Client: The target is a ribosomal protein N-acetylase, an acetyltransferase from Mesotoga: MENYHSESPLREITLRNGDSCFFYRADIGDSERIIEYINSVAVESDYLSFGRGEFTMSSEDERRLISSFKERSNCLMAVAKCDQSIVGLITMQGGSRKRIYHWAEIALSVSMKYWGMGIGRVLIELAVEHAGRNGITRIGLKVRTDNDRAIALYRKMGFEIEGKLKKFMRVNDDYFDFYQMGRDV

The starting minibinder is: MFDFFPSREEARDFVDDALDSGEYTEDEVIDLLLRLILQNFLNGFFDSASFLQRQAREVERRQRRR

In silico complex, binder last:
Amino acid sequence: MENYHSESPLREITLRNGDSCFFYRADIGDSERIIEYINSVAVESDYLSFGRGEFTMSSEDERRLISSFKERSNCLMAVAKCDQSIVGLITMQGGSRKRIYHWAEIALSVSMKYWGMGIGRVLIELAVEHAGRNGITRIGLKVRTDNDRAIALYRKMGFEIEGKLKKFMRVNDDYFDFYQMGRDV
Amino acid sequence: MFDFFPSREEARDFVDDALDSGEYTEDEVIDLLLRLILQNFLNGFFDSASFLQRQAREVERRQRRR
């Protein structure tokens, strides 16, 4: 009962281990679990191994954040749930102004334990489907150039490298380049 | 795109201009900043996310004084 959701899932898949995974639009009731998830994957990421980040917000701001993704047609926050746990998250944030409303940036994460099970593909499919229904014609993302696994997934999903952002992130004395990738919808 | 990954100067200028122009309510600016904080954090841009959080708190303070 902990994972009760007021709406039907957007998608359900059976993972290769036989478990079911359900995909939902994020809801205010998920706010604490989403923040906990975000902080847990930040610790897991190879791209954060040298840095320490903590995502903190007041409880009111957490609820506002979740609601704001639901209130705009060019935004989406969706979660993947296995058992009672959030194991994946995609955010899609469309432009705030009329001239860029058609463009959205996504960010995707999947708990390392669940890599290779199709969760990232489904989350991206949901974002692309949402974009198509809501007048979004371009989706972009940023990814470290050394993240071969993520780049391979994005290419499979129709994204192409559109540019390289040199020294875009610094962790201590190390610099990391990013690709900007994009696709039509 | 500025709206997704602004510099500190761009973010400060956007907030000031948005509020001074009257094109955006304080709630709209706060909501955008909250989404930008998350977007920047998920990409590992922790300094940017922290700066954006300070901007959001400043707008909240302005809102309360009104």
């Amino acid at each position: 009962m902990e994972n009760y959701h007021s709406e039907s899932p957007l998608r359900e898949i059976t993972l290769r281990n036989g478990d079911s995974c359900f995909f939902y639009r994020a809801d205010i009731g998920d706010s604490e679990r989403i923040i906990e998830y975000i902080n847990s994957v930040a610790v897991e990421s190879d791209y954060l191994s040298f840095g320490r980040g903590e995502f903190t917000m007041s409880s009111e701001d957490e609820r506002r954040l979740i609601s704001s993704f639901k209130e705009r047609s060019n935004c989406l926050m969706a979660v993947a749930k296995c058992d009672q746990s959030i194991v994946g998250l995609i955010t899609m944030q469309g432009g705030s102004r009329k001239r860029i409303y058609h463009w959205a940036e996504i960010a995707l994460s999947v708990s390392m334990k669940y890599w290779g099970m199709g969760i990232g593909r489904v989350l991206i499919e949901l974002a692309v489907e949402h974009a198509g229904r809501n007048g979004i014609t371009r989706i972009g993302l940023k990814v470290r150039t050394d993240n071969d696994r993520a780049i391979a997934l994005y290419r499979k999903m129709g994204f192409e490298i559109e540019g390289k952002l040199k020294k875009f992130m610094r962790v201590n004395d190390d610099y990391f380049d990013f690709y900007q990738m994009g696709r039509d919808v | 795109m500025f709206d997704f990954f602004p510099s500190r100067e761009e973010a400060r200028d956007f907030v000031d201009d948005a509020l001074d122009s009257g094109e955006y309510t304080e709630d709209e600016v706060i909501d955008l900043l909250l989404r930008l904080i998350l977007q920047n954090f998920l990409n590992g841009f922790f300094d940017s996310a922290s700066f954006l959080q300070r901007q959001a708190r400043e707008v909240e303070r302005r809102q309360r004084r009104r």

Consultant: Every structure and binding outcome here is computed rather than measured.

Client: Take Phe4Tyr/Arg35Trp/Gln53Trp. Binder Phe4 lies along the target's Gln93 to Gly95, Trp103 and Glu105. Binder Arg35 hydrogen-bonds to target Ser68 and Gln93, and binder Gln53 to the target backbone at Thr56. Would this mutant bind weaker than the start, or stronger?

Consultant: Much weaker, by prediction. The binder shifts, and its Tyr4 meets target Phe168 instead. Its Trp35 keeps the bond to target Ser68 but not to Gln93, while its Trp53 lies against target Phe55 to Met57. The added bulk may unseat the binder.

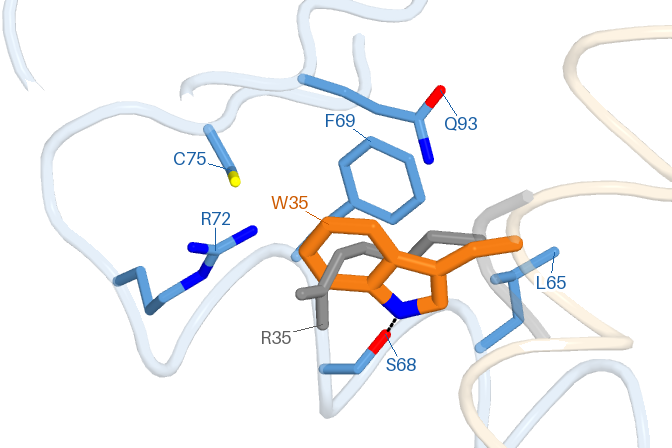
Arg35Trp near target Ser68, Phe69 and Gln93, with the old side chain gray, the new one orange and target residues blue. In every panel, a dashed line is a polar contact in that particular model; the text counts only contacts that most of the models share.

Client: Binder Phe5 rests against target Glu105 and Lys142, and binder Ile30 against target Arg64. Is Phe5Glu/Ile30Trp worth pursuing?

Consultant: No, predicted binding is far worse. The model cannot place the binder reliably, so I can only suggest repulsion from target Glu105 or crowding by the tryptophan.

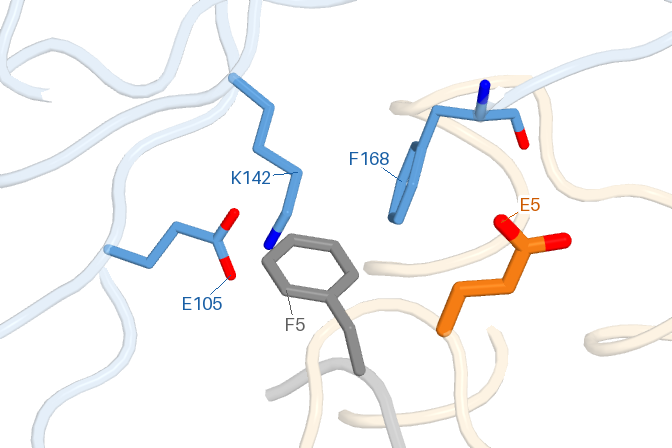
Phe5Glu with target Glu105, Lys142 and Phe168.

Client: In Tyr24Phe/Phe45Met, the original Tyr24 grazes target Ser96 and Arg97, and Phe45 sits among target Lys142, Phe168, Met169 and Phe178. Does the mutant bind less well?

Consultant: No, about as well in the model. Binder Phe24 settles against target Ser96 and Arg97, while binder Met45 keeps only target Phe168. Gain and loss may cancel, and the start remains the best design so far.

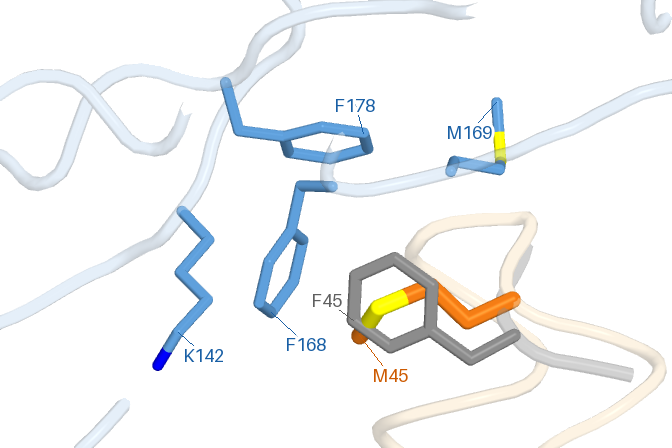
Phe45Met with target Lys142, Phe168, Met169 and Phe178.

Client: Would Phe5Tyr/Leu36Ile/Phe46Met be weaker or stronger? Besides Phe5, it replaces binder Leu36, which brushes target Gln93, and Phe46, which contacts target Leu48 and Gly53.

Consultant: Much weaker, most likely. Binder Tyr5 and Ile36 keep the old contacts, but Met46 moves to target Phe50. Losing the ring's fit is a plausible cause, though it isn't isolated.

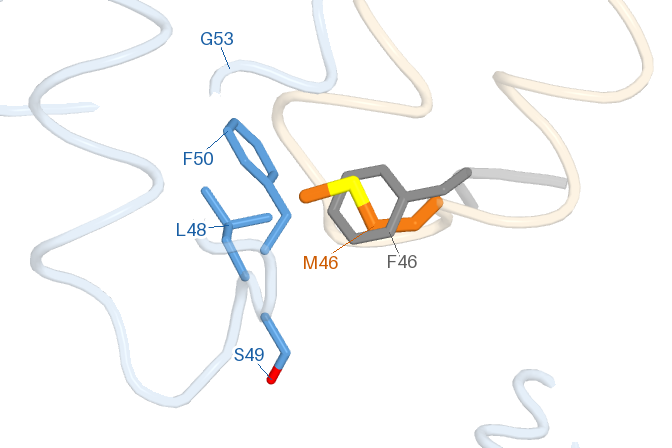
Phe46Met with target Leu48, Phe50 and Gly53.

Client: Leu32Met/Phe45Val/Phe46Trp replaces both those neighboring phenylalanines, plus binder Leu32, which touches target Ser96. Is it worth pursuing?

Consultant: No, it is expected to bind far worse. Binder Met32 keeps the serine contact, Trp46 reaches target Ala42, Leu48 and Phe50, and Val45 retains only target Phe168. Valine may be too short for that hydrophobic patch, or tryptophan too large next door.

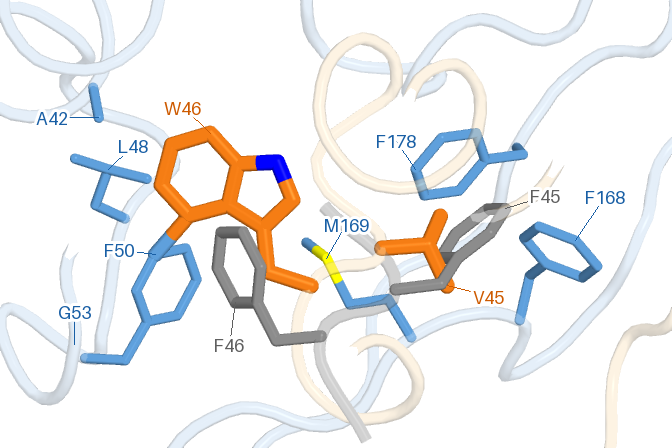
Phe45Val/Phe46Trp with target Ala42, Leu48, Phe50 and Phe168.

Client: Binder Ala18 has no stable target contact, and binder Asp27 forms a salt bridge and a backbone hydrogen bond with target Arg64. Does Ala18Leu/Asp27Gln bind less well?

Consultant: No, it is predicted to bind better and becomes the best design so far, with both changes carried forward. Binder Leu18 only skims target Arg97, Gln27 only skims target Arg64, and binder Phe4 moves toward target Phe168. These contacts don't explain the gain.

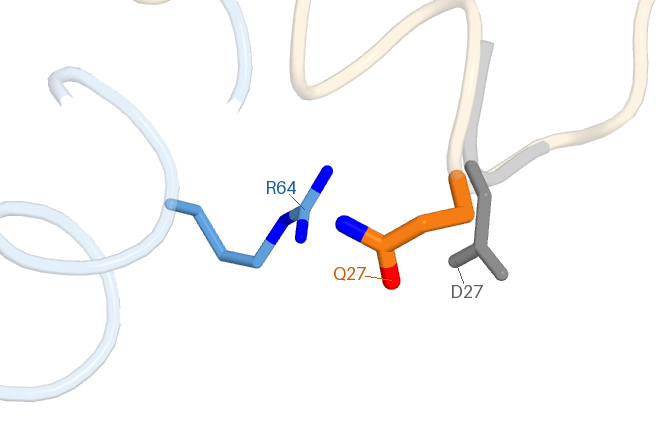
Asp27Gln with target Arg64.

Client: Would Gln53Lys/Gln55Lys be weaker or stronger than that? Binder Gln53 bonds to the backbone of target Thr56, and binder Gln55 has no lasting partner.

Consultant: Probably neither; the predictions are roughly equal, so these changes are dropped. Binder Lys53 bonds to both backbone and side chain of target Thr56, and Lys55 stays free. An extra bond that competes with water may be worth little.

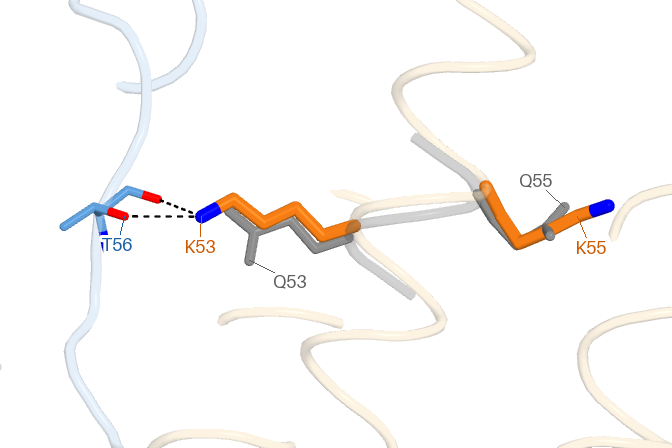
Gln53Lys/Gln55Lys with target Thr56.

Client: Is Met1Ser/Gln53Lys worth pursuing? Along with that glutamine, it replaces binder Met1, which leans on target Trp103.

Consultant: Not for binding, which is unchanged in the model. Binder Ser1 loses the contact, and Lys53 bonds to target Thr56 as before. The methionine seems dispensable.

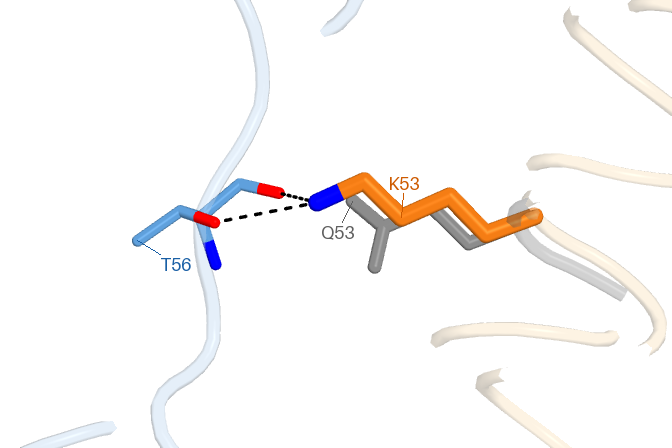
Gln53Lys with target Thr56.

Client: Consider Phe2Leu/Phe4Val/Glu60Lys. Binder Phe2 brushes target Glu105 and Lys142, Phe4 now touches target Phe168, and Glu60 sits near the like-charged target Asp61. Does the mutant bind less well?

Consultant: No, predicted binding improves, making it the best design so far. Binder Leu2 nestles against target Glu105 and adds a backbone hydrogen bond, Val4 keeps target Phe168, and Lys60 forms a salt bridge with target Asp61. Turning repulsion into attraction plausibly helps, but the changes share the credit and all carry forward.

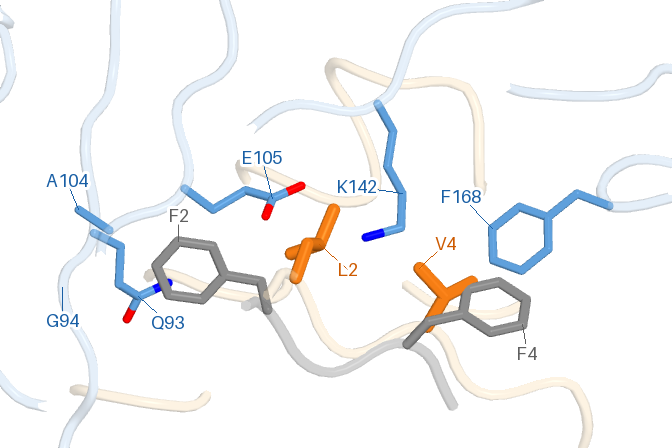
Phe2Leu/Phe4Val with target Glu105, Lys142 and Phe168.

Client: Binder Leu32 now just grazes target Gln93 and Ser96, while binder Gln39 hydrogen-bonds to target Thr91, Gln93 and the Glu105 backbone. Would Leu32Phe/Gln39Trp be weaker or stronger?

Consultant: Roughly equal, most likely, so it isn't kept. Binder Phe32 finds no stable partner, and Trp39 lies against target Glu105 and Lys142. The broad ring may make up for the lost hydrogen bonds.

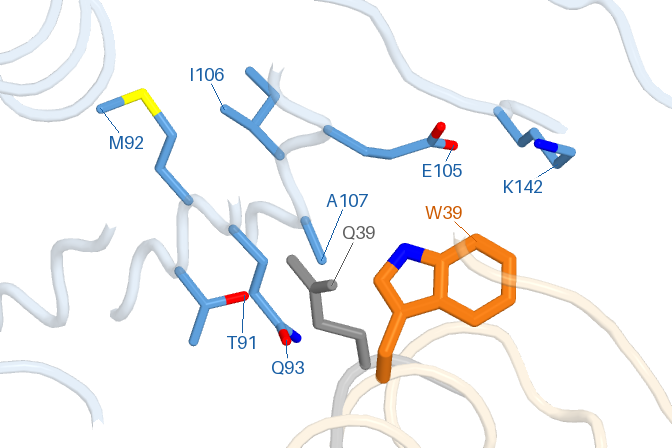
Gln39Trp with target Thr91, Gln93, Glu105 and Lys142.

Client: Is Leu34Ala/Phe46Val worth pursuing? Binder Leu34 fits against target Met57, Asp61, Arg64 and Leu65, and binder Phe46 still meets target Leu48 and Gly53.

Consultant: No, the model has it binding worse. Binder Ala34 hardly reaches target Met57 and Leu65, and Val46 switches to target Phe50. Both smaller side chains probably leave hydrophobic surface uncovered.

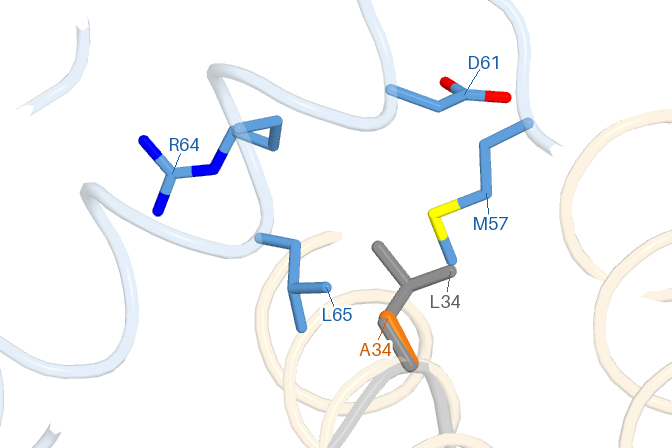
Leu34Ala with target Met57, Asp61, Arg64 and Leu65.

Client: Gln27Glu/Leu34Lys replaces that same leucine, and binder Gln27, which skims target Arg64. Does it bind less well?

Consultant: Yes, far less well by prediction. Binder Glu27 makes no stable contact. Lys34 keeps target Met57 and forms a salt bridge with Asp61, but leaves Arg64 and Leu65. The charge pair apparently cannot replace leucine's nonpolar fit.

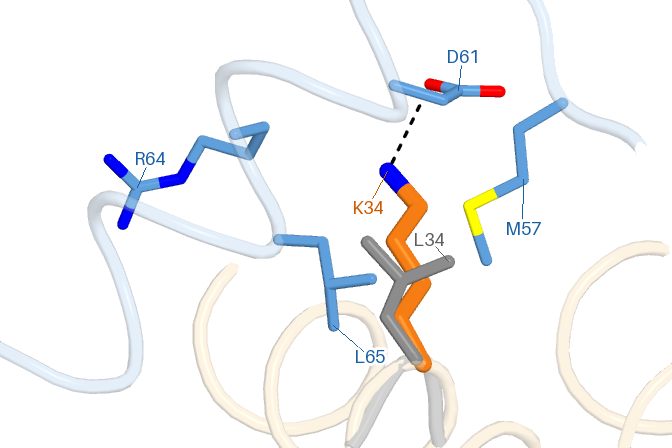
Leu34Lys with target Met57, Asp61, Arg64 and Leu65.

Client: Binder Asp31 forms a salt bridge with target Arg64 and touches Ser68, while binder Leu42 contacts target Ile38, Leu89 and Ala107. Would Asp31Trp/Leu42Ala be weaker or stronger?

Consultant: Much weaker, most likely, with no dependable placement of the binder. Losing the salt bridge or hollowing out the hydrophobic contact could each be responsible.

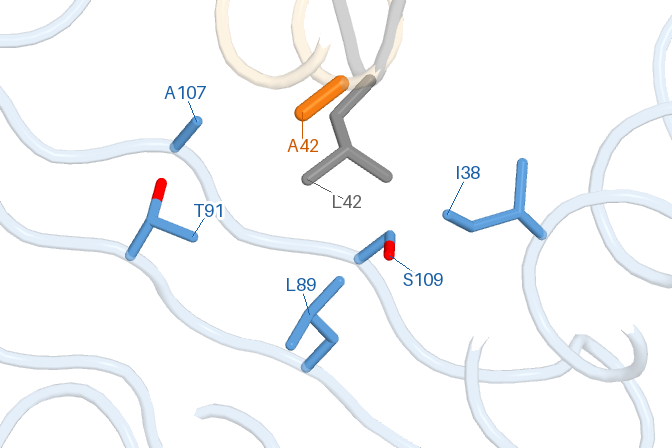
Leu42Ala with target Ile38, Leu89 and Ala107.

Client: Is Asp31Glu/Arg35Glu worth pursuing? Besides that aspartate, it replaces binder Arg35, which bonds to target Ser68 and Gln93 and lies against Phe69 and Cys75, near the like-charged Arg72.

Consultant: No, computed binding is far worse. Binder Glu35 gains a salt bridge with target Arg72 but leaves Ser68, Phe69 and Cys75, and binder Glu31 loses the bridge to target Arg64. The original side chains' fit seems to outweigh relieving a repulsion.

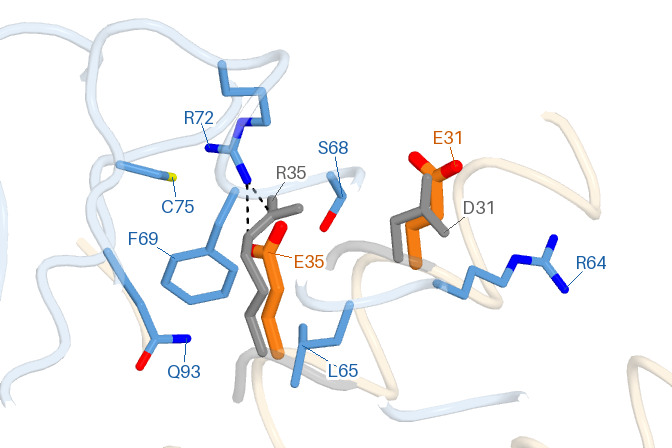
Asp31Glu/Arg35Glu with target Arg64, Ser68, Arg72 and Gln93.

Client: Leu34Val/Leu36Thr replaces the leucine between target Met57 and Leu65, and the one brushing target Gln93. Does it bind less well?

Consultant: Yes, it is expected to bind far less well. Binder Thr36 gains a hydrogen bond to target Gln93, but Val34 retains only target Leu65. Leucine's reach again appears important, and both replacements branch near the backbone, which suits a helix poorly.

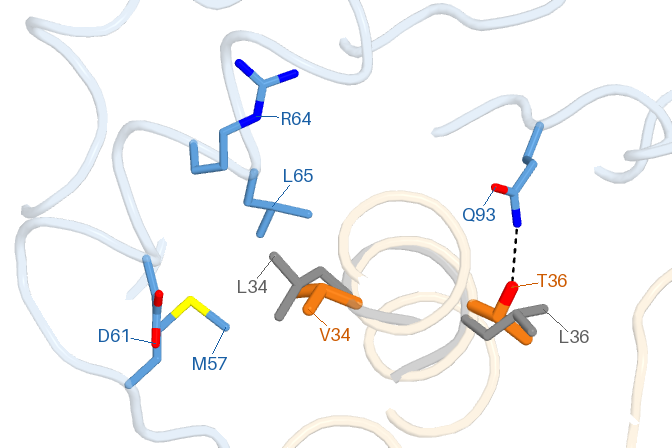
Leu34Val/Leu36Thr with target Met57, Leu65 and Gln93.

Client: Would Leu42Phe/Phe46Trp be weaker or stronger? Binder Leu42 contacts target Ile38, Leu89 and Ala107, and binder Phe46 target Leu48 and Gly53.

Consultant: Weaker, the model suggests. Binder Phe42 trades target Ile38 for Leu108 and Ser109, Trp46 moves to target Gly51, and binder Phe41 loses target Gly53 and Glu54. The larger rings may disturb a close fit.

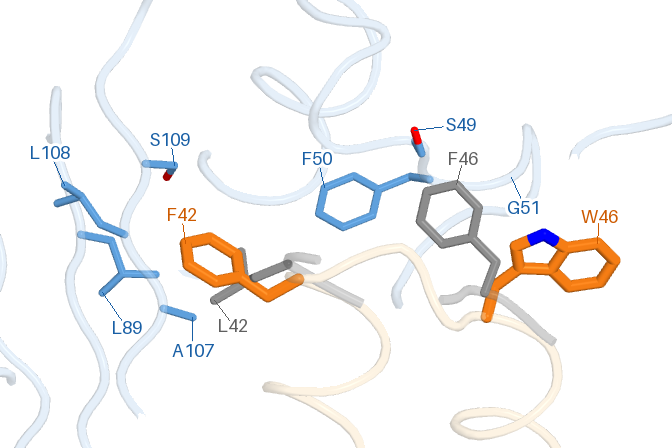
Leu42Phe/Phe46Trp with target Gly51, Leu89, Ala107 and Ser109.

Client: Which design comes out best overall?

Consultant: The one carrying Phe2Leu/Phe4Val/Ala18Leu/Asp27Gln/Glu60Lys, with a confidently modelled interface and better predicted binding than the start: MLDVFPSREEARDFVDDLLDSGEYTEQEVIDLLLRLILQNFLNGFFDSASFLQRQAREVKRRQRRR

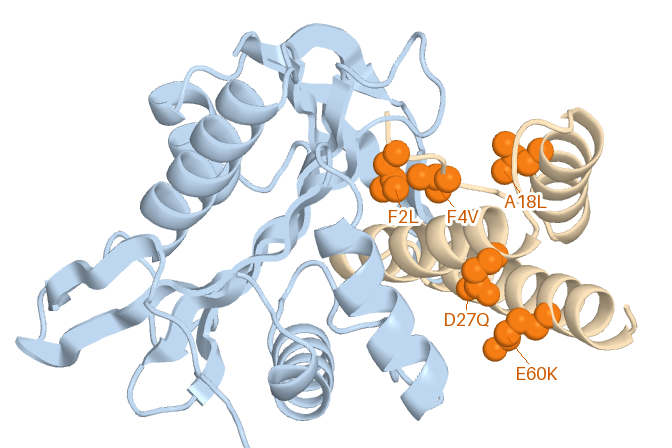
The final complex, with the target pale blue, the binder pale orange and the side chains that differ from the start as orange spheres.

Client: What does this target want from a binder?

Consultant: The predictions favor a hydrophobic face on the binder's second helix, with Leu34 against target Met57 and Leu65, and Leu42 against target Ile38, Leu89 and Ala107. Binder Ile37, Leu38 and Phe41 complete that face around target Phe55, though they are never varied. Just beyond, the model favors binder Phe46 by target Leu48 and a sizeable nonpolar residue at binder position 45, phenylalanine or methionine, by target Phe168.

Among polar contacts, the favored design keeps binder Asp31 opposite target Arg64 and binder Arg35 bonded to target Ser68 and Gln93. It also places binder Lys60 opposite target Asp61, with aliphatic residues at binder positions 2, 4 and 18. Binder positions 1, 39, 53 and 55 look more forgiving.

The predictions argue against shrinking or charging binder position 34, resizing 42 or 46, and giving up the fit at 31 and 35 for a new salt bridge. Since every mutant combines changes, each single-position preference remains an inference.